Q: A histidine sits on a helix in the middle of this site, between leucine and tyrosine side chains. What protein is it part of, and what binder faces it?

A: The target is a Macrococcus protein annotated as an amino acid transporter, possibly just one domain of it, and the binder is a nanobody. All structures and binding effects here are computed, so however plausible, they remain unmeasured predictions.

Q: These are the sequences, each numbered straight through, with no antibody numbering scheme.

Target: MRSDLNNWQLLSIESLKQIMHDADYDWYLAGGIALDEFLGRRTRDHEDMDILVNFKYLERILDYFKNYKVYTARNGSLSLYALNNIKSTDSLWIANDDKESFIIEILFFEEEAGHWIYKRNDAVRKKIEDIYFVKNDMKIIQPEIQLLYKMNSSNVREKDLDDYHNIYPVLEERQKEWLDQYVKLKSDYLL

Starting nanobody: QVQLQESGGGLVQPGGSLRLSCAASGSVKAYLITGWYRQAPGKQREQVATISKKGRTNYADSVKGRFTISRDNAKNTVYLQMNSLKPEDTAVYYCNALYLTLSDRLRHSWGQGTQVTVSS

Folding the sequences together gives this model.
Amino acid sequence: MRSDLNNWQLLSIESLKQIMHDADYDWYLAGGIALDEFLGRRTRDHEDMDILVNFKYLERILDYFKNYKVYTARNGSLSLYALNNIKSTDSLWIANDDKESFIIEILFFEEEAGHWIYKRNDAVRKKIEDIYFVKNDMKIIQPEIQLLYKMNSSNVREKDLDDYHNIYPVLEERQKEWLDQYVKLKSDYLL
Amino acid sequence: QVQLQESGGGLVQPGGSLRLSCAASGSVKAYLITGWYRQAPGKQREQVATISKKGRTNYADSVKGRFTISRDNAKNTVYLQMNSLKPEDTAVYYCNALYLTLSDRLRHSWGQGTQVTVSS
């Protein structure tokens, strides 16, 4: 069990693409860096590198990272993964085997009938081809999905509000309408 | 529904100063981020400065060191102090608020805009 949650060596996008070069499963750049790629500029300092992957590829992902240290992140705690205990609501933190620093957080989604399913409300769905855009041969999560994840989180941070405020005005009207339908910020965090 | 009323725009010489005000009214659970945006003719609207509920500020690089955003919570008013104004600051300035409704929905409201013209 690790408590050093801030021990990150932030990858460049080029380094991420090198590490992921041989993956035989789809992966999508996610998080605040994905939103910066959508805007085409760096909006703030980032501390971590997030990717999103379909949970059905869990065994392939674990095999792909077999030479790394892999941790399950659940409810703010990190523990070395146990093969039979990983849920789609967990994330995986990848550390280099030599350096102990975290380099990638892998988040999961579930798919049904060719649709991405939002884990907090399974009535919220999109076709897989509609959940990403491509930039420089890399799939990147669509901004409205990334904002939905951030704003419906149990722990919304100031930087998540900044991200929402920066991105929302430049979304297409369809993206805004979709997001407005499903985002509900719980007020107790902010008061 | 939140209504925003801007004031304080006008004509000013280069190097001059203006103070914009954005007064907010309406029933809300909280204002989360209030900010100033501007749009020059033929250009896209750009963020100028924002202030969060907790007081964190952000500025566009083009105005950093010259503009200051501040808030008076008692008056529900956000200010933009604009110093060392340049002709390229000429634009319509809009106030925007991201707020949380009484039913916990995120909403934006825009003001009507106020013209700032920097010309000799």
């Amino acid at each position: 069990m690790r408590s050093d949650l801030n021990n990150w060596q932030l990858l460049s996008i080029e380094s991420l693409k090198q590490i992921m070069h041989d993956a035989d499963y789809d992966w999508y750049l996610a998080g605040g860096i994905a939103l910066d790629e959508f805007l085409g500029r760096r909006t703030r300092d980032h501390e971590d590198m997030d990717i999103l992957v379909n949970f059905k590829y869990l065994e392939r992902i674990l095999d792909y990272f077999k030479n790394y240290k892999v941790y399950t992140a659940r409810n703010g705690s990190l523990s070395l993964y146990a093969l039979n205990n990983i849920k789609s609501t967990d994330s995986l933190w990848i550390a280099n085997d030599d350096k102990e620093s975290f380099i990638i957080e892998i988040l999961f989604f579930e798919e049904e009938a060719g649709h991405w399913i939002y884990k907090r409300n399974d009535a919220v769905r999109k076709k897989i081809e509609d959940i990403y855009f491509v930039k420089n041969d890399m799939k990147i999560i669509q901004p409205e999905i990334q904002l939905l994840y951030k704003m419906n989180s149990s722990n919304v941070r100031e930087k998540d509000l900044d991200d929402y405020h920066n991105i929302y005005p430049v979304l297409e009207e369809r993206q805004k309408e979709w997001l407005d339908q499903y985002v509900k910020l719980k007020s107790d965090y902010l008061l | 529904q939140v209504q925003l009323q801007e004031s304080g725009g006008g004509l000013v010489q280069p190097g001059g100063s203006l103070r914009l005000s954005c007064a907010a009214s309406g029933s809300v659970k909280a204002y989360l981020i209030t900010g100033w945006y501007r749009q020059a003719p033929g250009k896209q609207r750009e963020q100028v400065a924002t202030i969060s509920k907790k007081g964190r500020t952000n500025y566009a690089d083009s105005v950093k060191g010259r503009f200051t955003i501040s808030r008076d919570n008692a008056k529900n008013t956000v200010y933009l102090q604009m110093n060392s104004l340049k002709p390229e600051d000429t634009a319509v300035y809009y106030c925007n608020a991201l707020y949380l409704t009484l039913s916990d929905r995120l909403r934006h409201s825009w003001g009507q805009g106020t013209q700032v013209t920097v010309s000799s």

How do they meet?

A: The histidine is the target's H165. Its helical stretch, from E158 to P169, faces all three CDRs and part of the nanobody framework. CDR3 also reaches the target's loop around K184 and L185, near the end of the chain. Every mutation is in the nanobody, and each mutant is compared with the incumbent, the best design so far.

Q: What does D104E do in CDR3?

A: The mutant is predicted to bind about as well as the starting design, which stays the incumbent. D104 rests against target K184 and hydrogen-bonds to S187. Glutamate keeps the charge but is longer, and only grazes K184 and L185. Losing the hydrogen bond at no evident cost suggests that it contributes little.

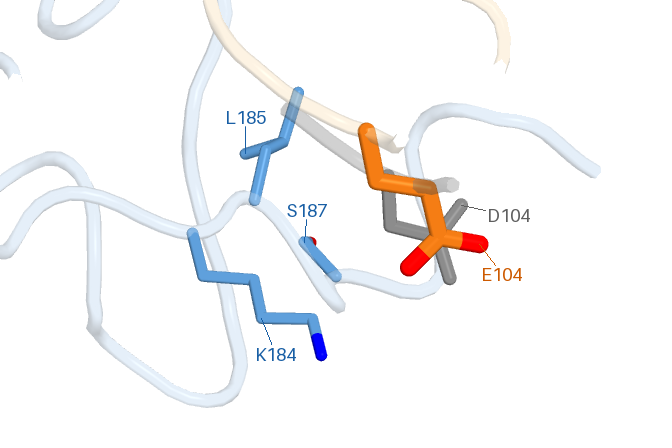
D104E beside target K184, L185 and S187, with the old side chain gray, the new one orange and target residues blue. Only one of the repeated predictions is pictured each time, with dashes for its possible hydrogen bonds; the discussion ignores those that don't recur across predictions.

Q: And I33V, in CDR1?

A: Predicted binding is essentially unchanged, so I33 stays. Valine is a carbon smaller, yet packs against the same target residues, L161 and H165, while the nanobody's N96 gains a hydrogen bond to H165. Either branched, nonpolar side chain seems to cover this patch.

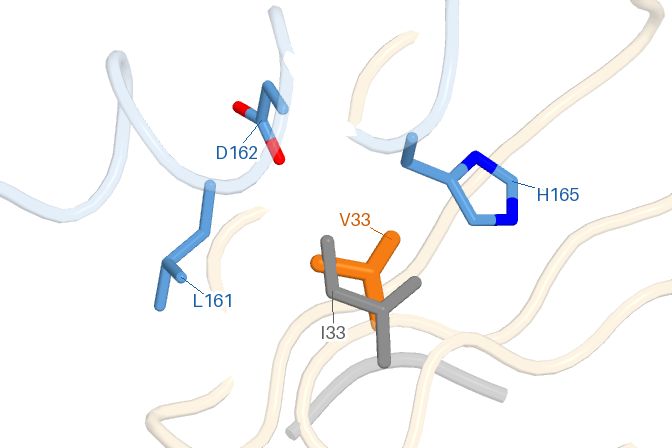
I33V with target L161, D162 and H165.

Q: Back at position 104, what about D104L?

A: This mutant is predicted to bind better and becomes the incumbent. Leucine gives up the side-chain hydrogen bond to target S187, but lies against K184, L185 and S187, and its backbone hydrogen-bonds to that of L185. The nanobody's R107 also comes to rest on target D180. Since neither acid does as well, the likely explanation is that a nonpolar side chain suits L185 and the hydrocarbon stem of K184, letting the two backbones pair.

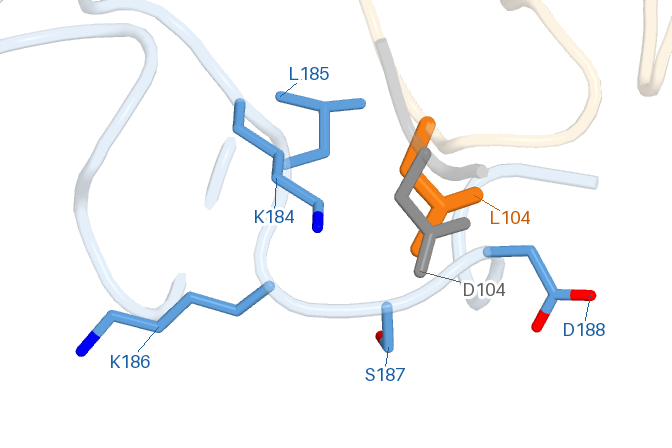
D104L along the target loop from K184 to D188.

Q: How does R107Y fare, further along CDR3?

A: It is predicted to bind worse, and R107 is kept. Arginine lies against target D180, where its positive charge is a natural match, whereas tyrosine finds no lasting contact. The backbone bond between nanobody L104 and target L185 disappears, as do the bonds from nanobody R105 to the backbone of target Q181 and V183. A new contact between nanobody K54 and target Y189 apparently cannot compensate. R107 may help hold this stretch of CDR3 in place.

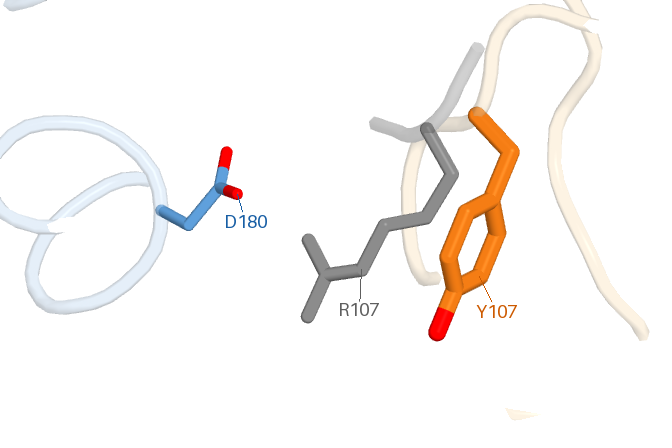
R107Y and target D180.

Q: R105K exchanges one positive residue for another. What happens?

A: The lysine mutant is predicted to bind worse, so the incumbent stands. R105 hydrogen-bonds to the backbone of target Q181 and V183 and packs against K184, but lysine settles on nothing. In the nanobody, L104 also loses its hold on K184 and L185, and R107 leaves D180. Charge alone seems insufficient: arginine's broad guanidinium group can bridge backbone carbonyls in a way that lysine's amine cannot easily copy.

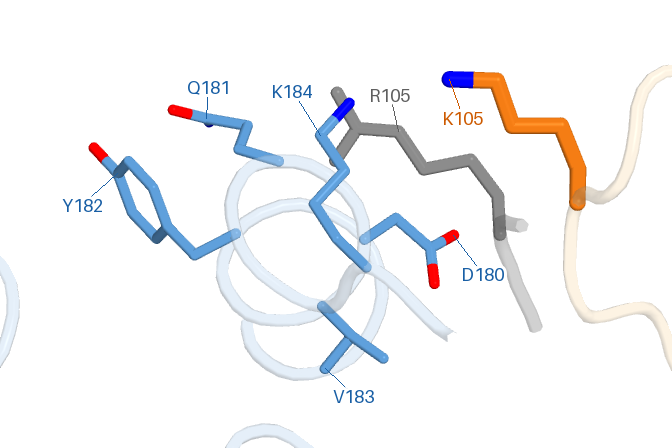
R105K beside target residues D180 to K184.

Q: What about R56H in CDR2?

A: It too is predicted to bind worse and is dropped. In the incumbent, R56 forms salt bridges with target E158 and D162, a helical turn apart. Histidine, shorter and mostly neutral, only brushes them. Nanobody N58 and N96 gain hydrogen bonds to target D162 and H165 respectively, but L104 and R105 lose theirs to the target backbone. The acidic pair probably needs a long, positive partner.

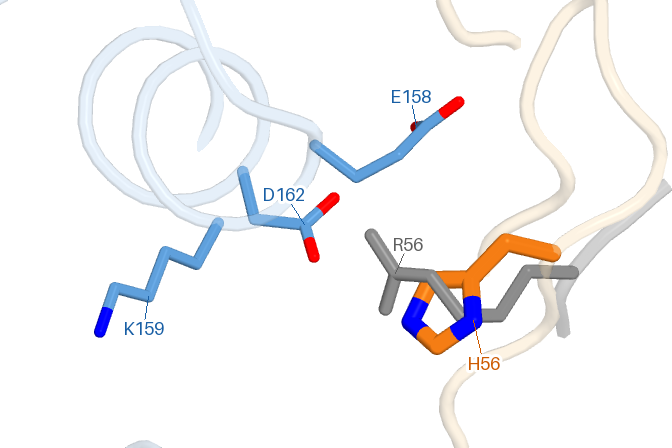
R56H with target E158, K159 and D162.

Q: What comes of L32M in CDR1?

A: This mutant is predicted to bind far worse, and L32 remains. Leucine makes only glancing contact with target L161 and L191, yet with methionine the nanobody has no reliable modelled position on the target. Such light contacts do not explain so large an effect.

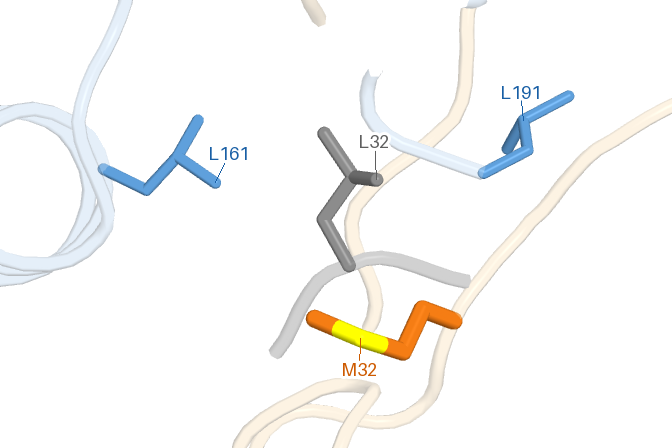
L32M overlaid on the incumbent's pose, with target L161 and L191.

Q: And L32V at the same position?

A: Valine is predicted to bind about equally well, which leaves the incumbent in place. It packs more fully against target L161 and L191, and nanobody L100 gains contact with target D188 and L191, while nanobody H108 loses a hydrogen bond to H165. Taken with methionine, this hints that position 32 prefers a branched side chain to a long, flexible one.

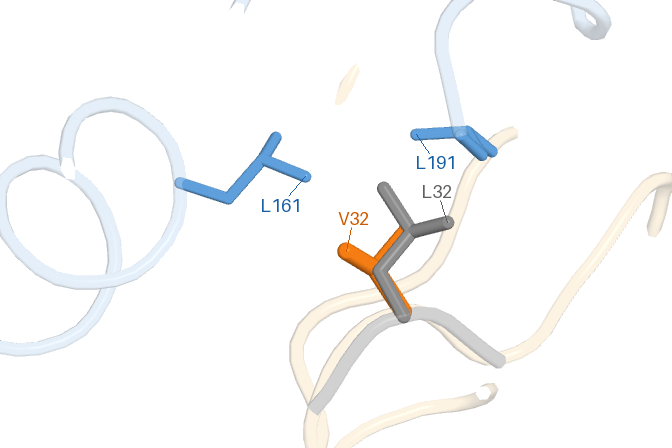
L32V with target L161 and L191.

Q: How does L98Y do in CDR3?

A: It is predicted to bind much worse and is discarded. L98 packs against target Y164 and H165, at the center of the site. The tyrosine mutant yields no trustworthy pose, so its contacts cannot be read. Plausibly the larger, rigid ring does not fit the space that leucine fills.

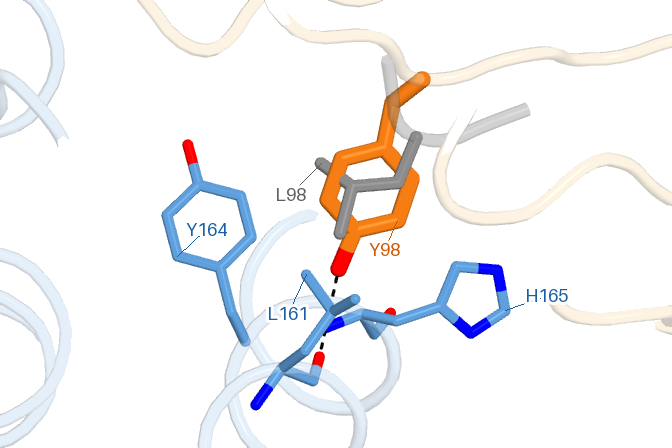
L98Y with target L161, Y164 and H165.

Q: What does K29V do in CDR1?

A: The prediction is that it binds worse, so K29 stays. In this incumbent, lysine lies against target D188 and forms a salt bridge with it. Valine cannot pair with an acid and touches L190 instead. Nanobody R105 also shifts, gaining a bond to the backbone of target D180 but losing V183 and K184. The lost salt bridge may be the cost, though that shift could contribute.

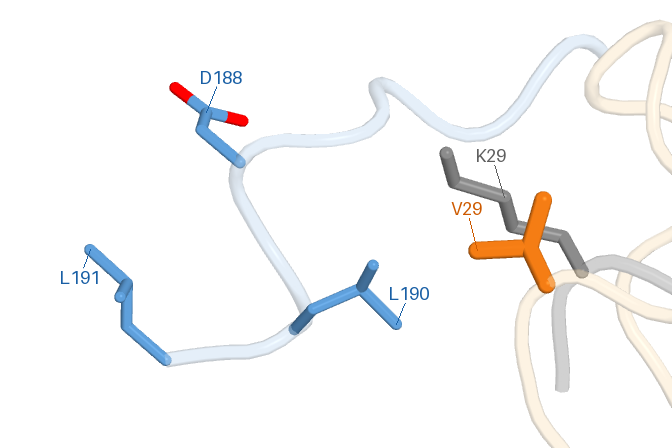
K29V with target D188, L190 and L191.

Q: And H108G, toward the end of CDR3?

A: Glycine is predicted to bind far worse, and the incumbent is unchanged. H108 packs against target Y164 and Y168 and hydrogen-bonds to H165. Without its side chain, no dependable pose emerges. Glycine probably leaves that aromatic surface uncovered, and may loosen the loop too.

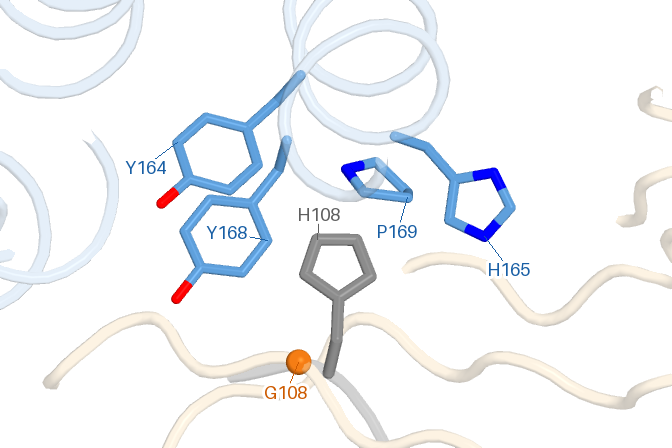
H108G with target Y164, H165, Y168 and P169.

Q: What about K53L in CDR2?

A: It is predicted to bind better and takes over as incumbent, with D104L retained. Lysine only skims target L190 and L191. Leucine likewise just skims L190, while nanobody A30 gains contact with that residue. Removing a charge beside the target's terminal leucines may help, but the contacts change too little to explain the gain firmly.

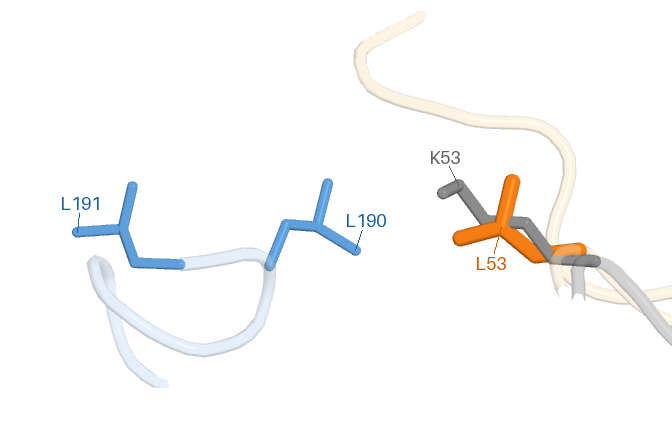
K53L with target L190 and L191.

Q: What happens with H108F?

A: This mutant is predicted to bind far better, making it the new incumbent. Histidine touches target Y164, H165 and Y168 and hydrogen-bonds to H165. Phenylalanine loses that bond and the Y164 contact, but packs across H165, Y168 and P169. Elsewhere in the nanobody, Y37 loses its hydrogen bond to H165, A30 leaves target L190, and K29 moves from L190 to L191. Together with the glycine result, this suggests that position 108 needs a ring, and that nonpolar coverage matters more here than hydrogen bonding.

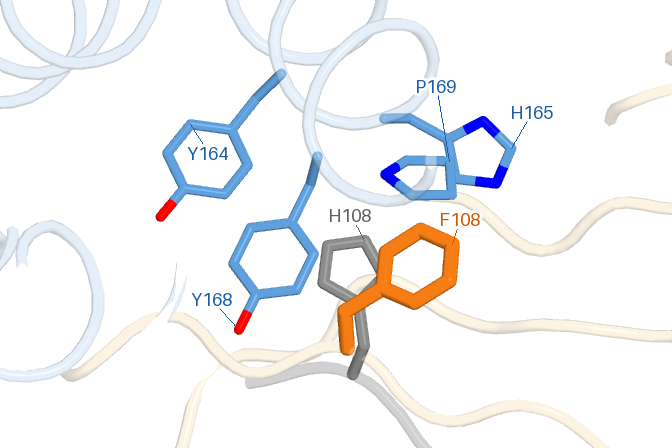
H108F with target Y164, H165, Y168 and P169.

Q: How does K29M compare?

A: It is predicted to bind much the same and is not carried forward. K29 now rests on target L191, with no salt bridge to D188. Methionine rests on L190, which nanobody A30 and L100 also come to touch. With no salt bridge to lose, another long side chain may serve equally well. The earlier valine mutant has a different background, so the two are not directly comparable.

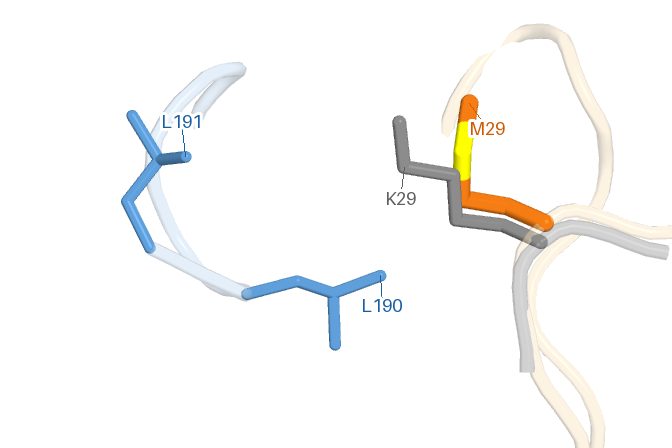
K29M with target L190 and L191.

Q: And L98I?

A: Isoleucine is predicted to bind worse, so L98 is kept. It preserves leucine's contacts with target Y164 and H165 and adds L161, so the contacts alone do not explain the decline. Isoleucine branches closer to the backbone, and with tyrosine also faring poorly, this position appears sensitive to shape.

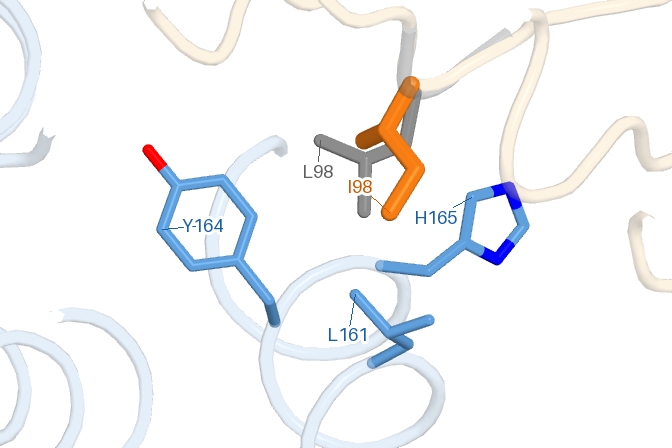
L98I with target L161, Y164 and H165.

Q: Which design comes out best overall?

A: The one carrying K53L, D104L and H108F. It is predicted to bind far better than the starting nanobody, with a confidently modelled interface.

Final nanobody: QVQLQESGGGLVQPGGSLRLSCAASGSVKAYLITGWYRQAPGKQREQVATISLKGRTNYADSVKGRFTISRDNAKNTVYLQMNSLKPEDTAVYYCNALYLTLSLRLRFSWGQGTQVTVSS

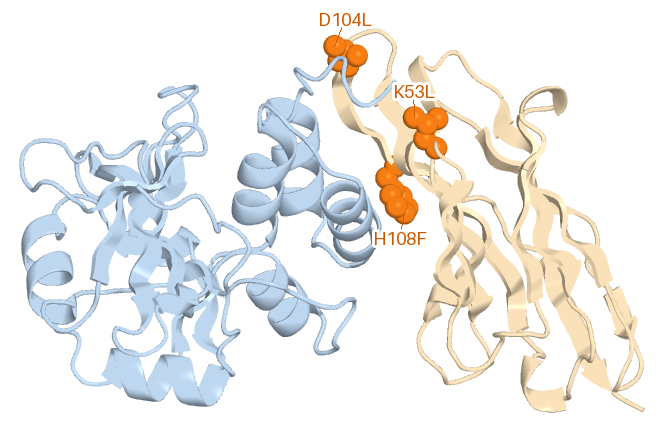
The whole final complex, with the target pale blue, the nanobody pale orange and side chains that differ from the start as orange spheres.

Q: What does this target want from a binder?

A: The predictions favor nonpolar cover on the target's helix from L161 to P169. That means phenylalanine at binder position 108 over H165, Y168 and P169, leucine at 98 against Y164 and H165, and compact, branched side chains at 32 and 33. Binder L106 adds packing against target M151, Y164 and V183, though it is never varied. Leucine is also favored over the charged residues tried at 104, beside target L185, and at 53, near the end of the target chain.

Around that core, they favor arginines: binder R56 for target E158 and D162, R105 for the backbone near Q181, and R107 for D180. Position 29 accepts lysine or methionine in the final background. The predictions argue against replacing those arginines, even with lysine at 105, and against glycine at 108, methionine at 32, tyrosine or isoleucine at 98, and valine at 29 where lysine pairs with target D188.